# Antibody Fv design against a Bacillota helix-turn-helix protein

The target was a helix-turn-helix conjugative transposon-like domain-containing protein from Bacillota, possibly a single domain of it: MNEIIDLIHLAQRGDKQAEAELVKRYEPLINKYSRQNGILNEDCKQQLTIEFILAIRRFDLDRYVKAK

The starting binder was an antibody Fv: VH: QVQLQESGPGLVKPSETLSLTCTVSGGSSSRSRYLSGWIRQPPGKGLEWIGSIHSLGITNYNPSLKSRVTISVDTSKNQFSLKMNSMTAADTAVYYCARGDGSLLHLLGIDPRRYFDYWGQGTLVTVSS VL: QSALTQPPSVSGAPGQRVAISCTGSSADTGYSNIVHWYQQLPRTAPKLLIYGNDDRPSGVPDRFSGSQSGTSASLVITGLQPEDEADYFCQSSDSNTLALVFGTGTKVTVL

Computed backbone of the complex, before any changes:
């Protein structure tokens, strides 16, 4: 998880390569959750990918690290 | 304001299946994703998490109950449900439905902050021979 | 692991300070060190009181505060009021399975 936290920190500072790496690493789970009746729904995948990126940007990293 | 209401039978015979429904109504929805849960409380005792279902349909159950619990959602009716098989007297409790934030970061295991900020009033279920 | 451990009861006079511990919220137990707190007034549903160790939802008085240190979390009520007489539960989640767990519960009595 430390590597994921580092990627989130970089992405929040505008590092587009870190953001892309996060999307790439979580894509298998995003695909899994974008399936409807066993079939990948591309609109759902696009929506979840956007939601994931926005959630990363809003994540209060400082509070998460402090609490841990 | 989001409101939750449990409905279902208050009395269940031993060995039978409990079926409860939570109806969600009201309020403005600022959240795009939800975590919906069932929690029970035997009279005079503490709270026990039964299980949860994410708005994407992913379920998670208390390991001690998992073999006899099914949680499902009916989005067309704004409802989610609990089925619990093989009821015994030990299952007598107040059953609550509850709802919390379903951010993808919660679902993906990145953010462990999982809590319920909306609760139903609870329904007593008695298991009696 | 069935529960986070809390004292069964604490008491205080009006205006006093009481503290409730919640023990077992650590990586060693498999549960997150992030703890949430619920107040359950007599014959009512639980209500979220503190989340993320120390954040208060809107409408919760500032006499309620939370903290976390090591394997233990704490809820503190200052300026104890008669209406604070209730059961209080901590709650965390398993870091791996994401399963939720409630504490054993603490009854607060106002003398």

The site was a largely nonpolar helical face and the stretch that ends the target chain. CDR-H3 laid H:L104, H:L105, H:L107, H:L108 and H:I110 across a surface including target Y26, Y33, L48, F52 and F59. The light chain met the end of the target from R63 onward, and salt bridges formed at E51 and R63.

H: and L: mark the binder's heavy and light chains, each numbered sequentially, and unprefixed residues belong to the target. All structures and effects on binding were computed, not measured. Each mutant was made from, and compared with, the parent sequence, meaning the best design up to that point.

Mutant 1. H:L107F/H:I110L changed the CDR-H3 residues that rested on Y33 and Y26, respectively. The pair was predicted to destabilize the complex severely. No reliable binding arrangement emerged, so there were no new contacts to read. Both swaps kept a hydrophobic side chain, which suggested that shape mattered at one or both positions.

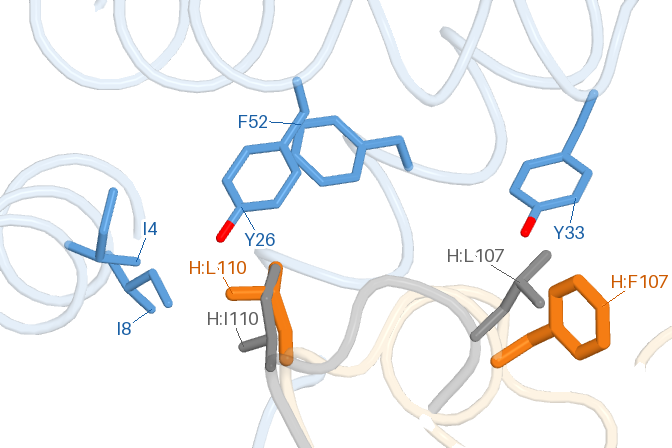
H:L107F and H:I110L with target Y26, Y33 and F52, showing old side chains in gray, new ones in orange and target residues in blue. These views use one predicted model apiece and draw its polar contacts as dashes; only those that persist from model to model count as bonds in the text.

Mutant 2. In H:D111Y/L:D55G, the first aspartate had lain against F59 and the second had formed a salt bridge with R63. A large predicted destabilization followed, and the Fv could not be placed with confidence. Glycine cannot keep that salt bridge and tyrosine may have crowded CDR-H3, but the two effects could not be separated.

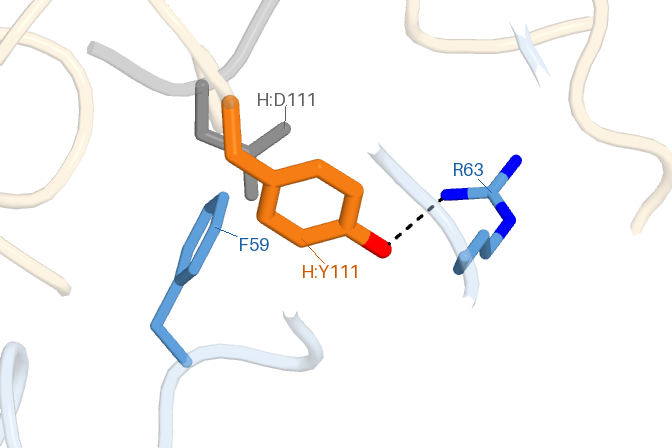
H:D111Y with target F59 and R63.

Mutant 3. H:S103R/H:L108A replaced a serine that grazed A55 and a leucine nestled among Y26, L29, Y33 and F52. The complex was predicted to be far less stable, and its geometry was uncertain. Alanine would leave much of that hydrophobic hollow empty, a plausible cause, although the long, charged arginine could also have interfered.

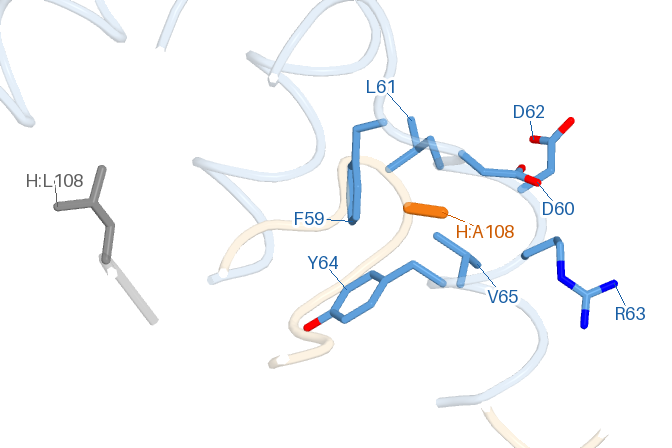
H:L108A, overlaid on the parent's pose, with target residues F59 to V65.

Mutant 4. H:L56H/H:S103F altered a CDR-H2 leucine in contact with L48, along with the serine at the edge of A55. These swaps were predicted to destabilize the complex greatly, leaving no trustworthy model of it. Histidine is a more polar partner for L48, and the serine's position may have had little room for a large side chain, whether phenylalanine or arginine.

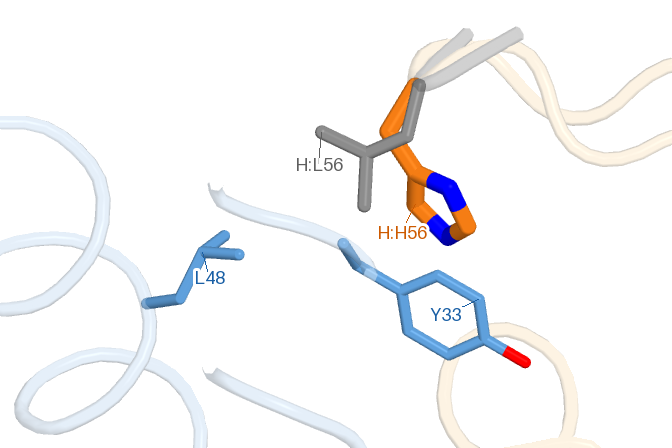
H:L56H, overlaid on the parent's pose, with target Y33 and L48.

Mutant 5. L:D54W/L:L98G exchanged a CDR-L2 aspartate that was salt-bridged to R63 and a CDR-L3 leucine with no lasting target contact. The mutant was predicted to stabilize the complex strongly and became the parent sequence. L:W54 only brushed R63, and L:G98 stayed clear of the target. Elsewhere, H:I110 reached I56, H:R33 added close packing with E51, and L:G30 formed a backbone-to-backbone hydrogen bond with K66. The benefit may have come from a better seating of the whole Fv, though neither swap could be credited alone.

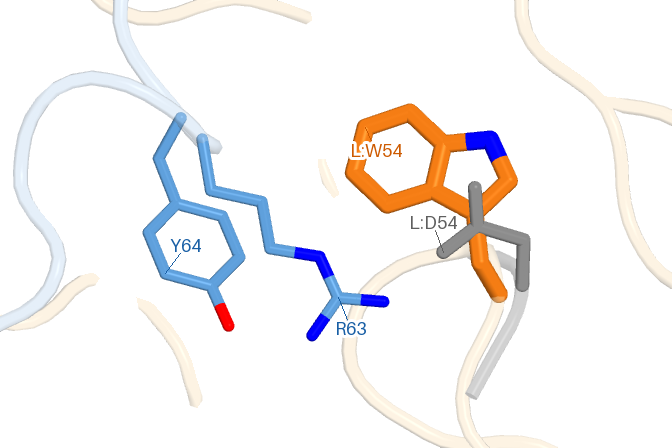
L:D54W with target R63 and Y64.

Mutant 6. L:Y31L replaced a CDR-L1 tyrosine that sat against I5, L61 and V65. On its own, this swap was predicted to destabilize the complex. The leucine made no steady contact. L:D55 gained a hydrogen bond to Y64, but H:I110 lost F52 and I56, and H:P112 lost Y64. The tyrosine appeared to span the two ends of the target chain, and may thereby have steadied CDR-H3 as well.

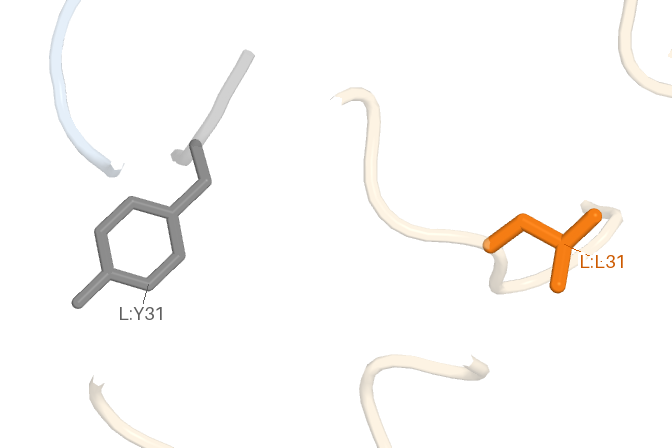
L:Y31L, with the parent overlaid on the new pose and no target residue near enough to draw.

Mutant 7. L:T29D/L:S32K changed a threonine in light contact with M1, N2 and I5, and a serine whose backbone hydrogen-bonded to that of Y64. Together they were predicted to stabilize the complex, and both were carried forward. L:D29 hydrogen-bonded to N2. L:K32 kept the backbone bond, added a hydrogen bond to the R63 backbone and lay along R63, Y64, V65 and K66. Aspartate suits an amide partner, and lysine offers a long packing surface with a hydrogen-bond donor at its tip, so either could have helped.

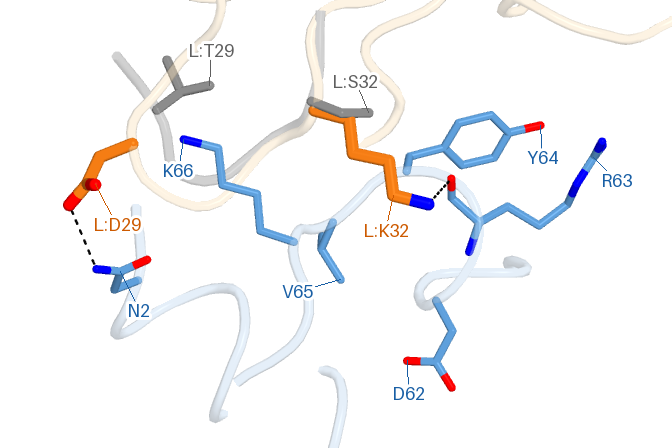
L:T29D and L:S32K with target N2 and D62 to K66.

Mutant 8. H:L56D/L:Y31F acted on a leucine that by then only skimmed Y33 and on the tyrosine, now against M1, I5, Y64 and V65. The predicted result was a much less stable complex. The Fv shifted, neither new residue held a target contact, and H:I110 lost I56. An aromatic ring alone might not have been enough at L:31, but the new charge beside a nonpolar patch could equally have been responsible.

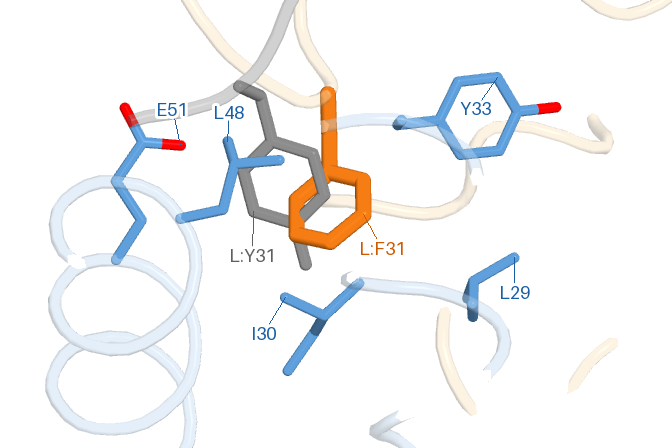
L:Y31F, with the parent overlaid on the new pose, and target L29, Y33, L48 and E51.

Mutant 9. H:D111I/L:G30W replaced the aspartate beside F59 and the glycine whose backbone bonded to K66. This combination was predicted to destabilize the complex sharply. H:I111 touched F59 and Y64, while L:W30 touched N2 and K68 without the backbone bond. Meanwhile H:I110 lost I56 and F59, and H:P112 lost Y64. The added hydrophobic contacts seemed to come at the expense of more valuable ones.

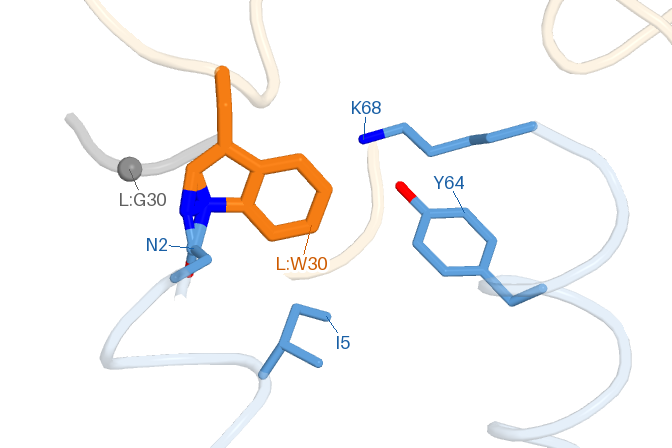
L:G30W, with the parent overlaid on the new pose, and target N2, I5, Y64 and K68.

Mutant 10. L:G30D/L:Y31I changed the same K66-bonded glycine and the neighboring tyrosine that bridged M1 and I5 to Y64 and V65. Predicted stability fell a long way. L:D30 kept the backbone bond and touched N2, but L:I31 merely grazed Y64, V65 and K66. New contacts from H:L56 to L48 and L:D28 to K66 came with the loss of I56 from H:I110. Losing the tyrosine's reach was a likely contributor, as in mutant 6.

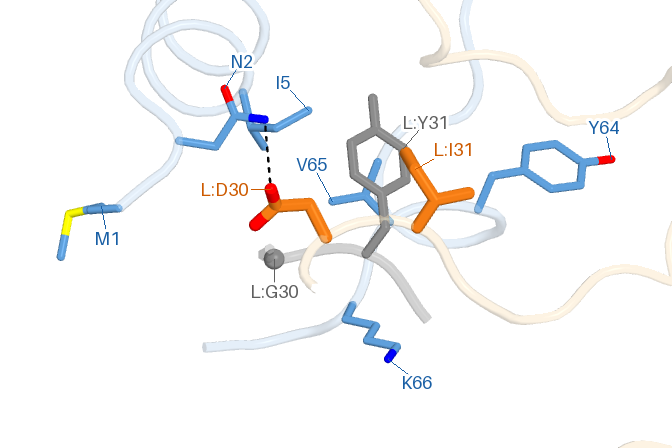
L:G30D and L:Y31I with target M1, N2, I5, Y64, V65 and K66.

Mutant 11. H:L107F/L:W54V swapped the leucine on Y33 and the tryptophan, which in this parent lay against R63. Modelling predicted that they would heavily destabilize the complex. H:F107 still met Y33, but L:V54 fell out of contact and the Fv moved. H:L56 gained L48 and L:N53 bonded to the A67 backbone, while H:I110 lost I56 and F59, and H:R113 lost its hydrogen bond to Y64. Valine lacks a broad face for arginine to rest on, though the phenylalanine, also present in mutant 1, could have displaced CDR-H3.

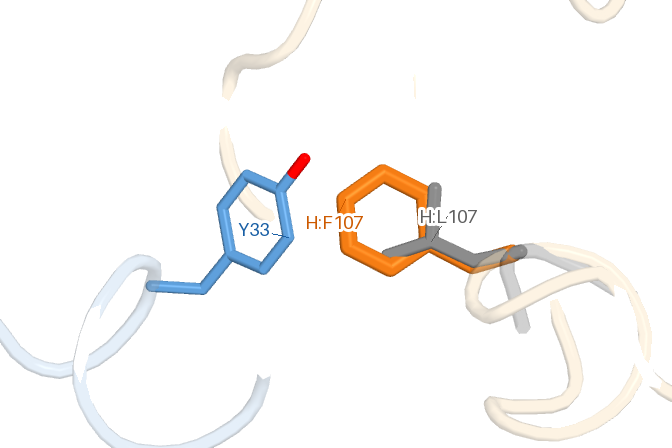
H:L107F with target Y33.

Mutant 12. H:H106Q changed a CDR-H3 histidine that had no persistent contact with the target. The swap was predicted to stabilize the complex and was kept in the parent sequence. Glutamine made no steady contact either, so the contacts did not explain the gain. An effect on loop conformation was one possibility.

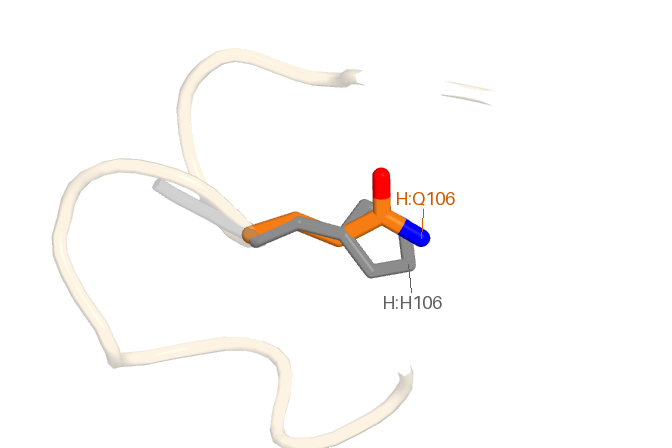
H:H106Q, with no target residue near enough to draw.

Mutant 13. H:P112Y/L:G52F put aromatic rings in place of a proline that rested on Y64 and a glycine that just reached it. The swaps were predicted to destabilize the complex by a wide margin. The binder shifted, leaving H:Y112 off the target, L:F52 against R63 and L:I34 newly against A67. H:I110 lost I8 and F52, and H:R33 lost its packing with E51. Space around Y64 was probably tight, and the proline may also have shaped the loop.

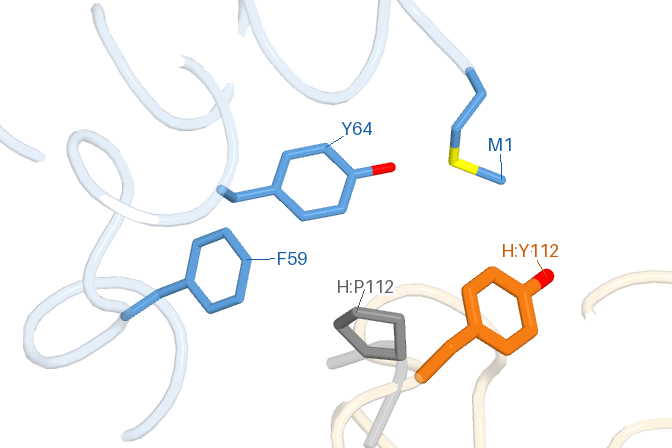
H:P112Y with target M1, F59 and Y64.

Mutant 14. H:L107N/H:I110V altered the leucine on Y33 and the isoleucine, by now surrounded by I8, Y26, F52, I56 and F59. A steep drop in stability was predicted, with no dependable placement of the Fv. Asparagine is polar and valine is shorter than isoleucine, so each plausibly gave up hydrophobic contact. Taken with mutant 1, this suggested a need for closely matched shapes.

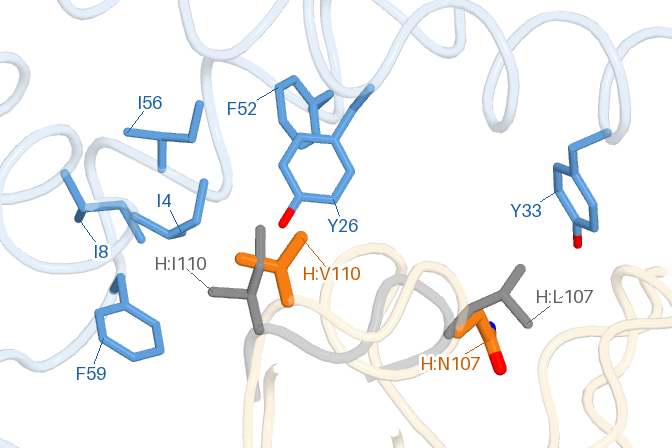
H:L107N and H:I110V with target I8, Y26, Y33, F52, I56 and F59.

Mutant 15. H:R33A/H:D111L removed the CDR-H1 arginine that lay against and salt-bridged E51, together with the aspartate next to F59. The complex was predicted to be greatly destabilized, and its structure could not be assigned confidently. The missing salt bridge was one likely cost. Tyrosine, isoleucine and leucine at H:111 had all fared poorly, hinting at a role for the aspartate, but none was tested alone.

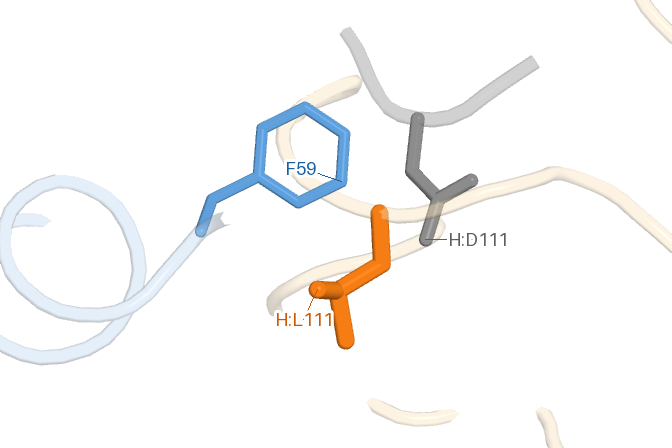
H:D111L, overlaid on the parent's pose, with target F59.

The best design overall was mutant 12, carrying H:H106Q/L:T29D/L:S32K/L:D54W/L:L98G. It was predicted to form a far more stable complex than the starting Fv, with a confidently modelled interface.

Final sequence: VH: QVQLQESGPGLVKPSETLSLTCTVSGGSSSRSRYLSGWIRQPPGKGLEWIGSIHSLGITNYNPSLKSRVTISVDTSKNQFSLKMNSMTAADTAVYYCARGDGSLLQLLGIDPRRYFDYWGQGTLVTVSS VL: QSALTQPPSVSGAPGQRVAISCTGSSADDGYKNIVHWYQQLPRTAPKLLIYGNWDRPSGVPDRFSGSQSGTSASLVITGLQPEDEADYFCQSSDSNTGALVFGTGTKVTVL

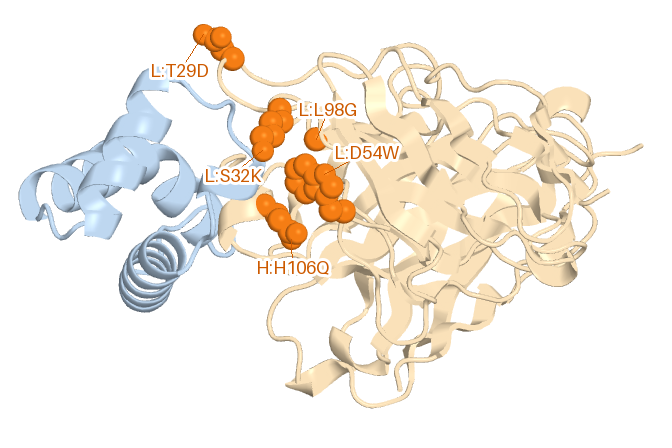
The whole final complex, with the target in pale blue, the binder in pale orange and side chains that differ from the start as orange spheres.

Against this target, the predictions favored a closely fitted aliphatic CDR-H3. That meant leucines at H:104, H:105, H:107 and H:108 over the face bearing Y33, L48 and F52, and isoleucine at H:110 reaching I8, Y26, F52, I56 and F59. Around this core they favored arginine at H:33 for E51, aspartate at H:111 beside F59, and H:P112 and H:R113 at Y64.

In the light chain, the predictions favored tyrosine at L:31 to span both ends of the target, with glycine at L:30 bonded to the K66 backbone. The preferred design also had aspartate at L:29 for N2, lysine at L:32 along R63 to K66, and tryptophan at L:54 with aspartate at L:55 for R63.

The clearest change to avoid was loss of L:Y31. The predictions also disfavored mutants that reshaped the hydrophobic core, added bulk at H:103 or around Y64, or removed the remaining salt bridges, although those swaps were only tried in pairs. New contacts were a poor trade whenever H:I110 lost its hold on I56 or F52.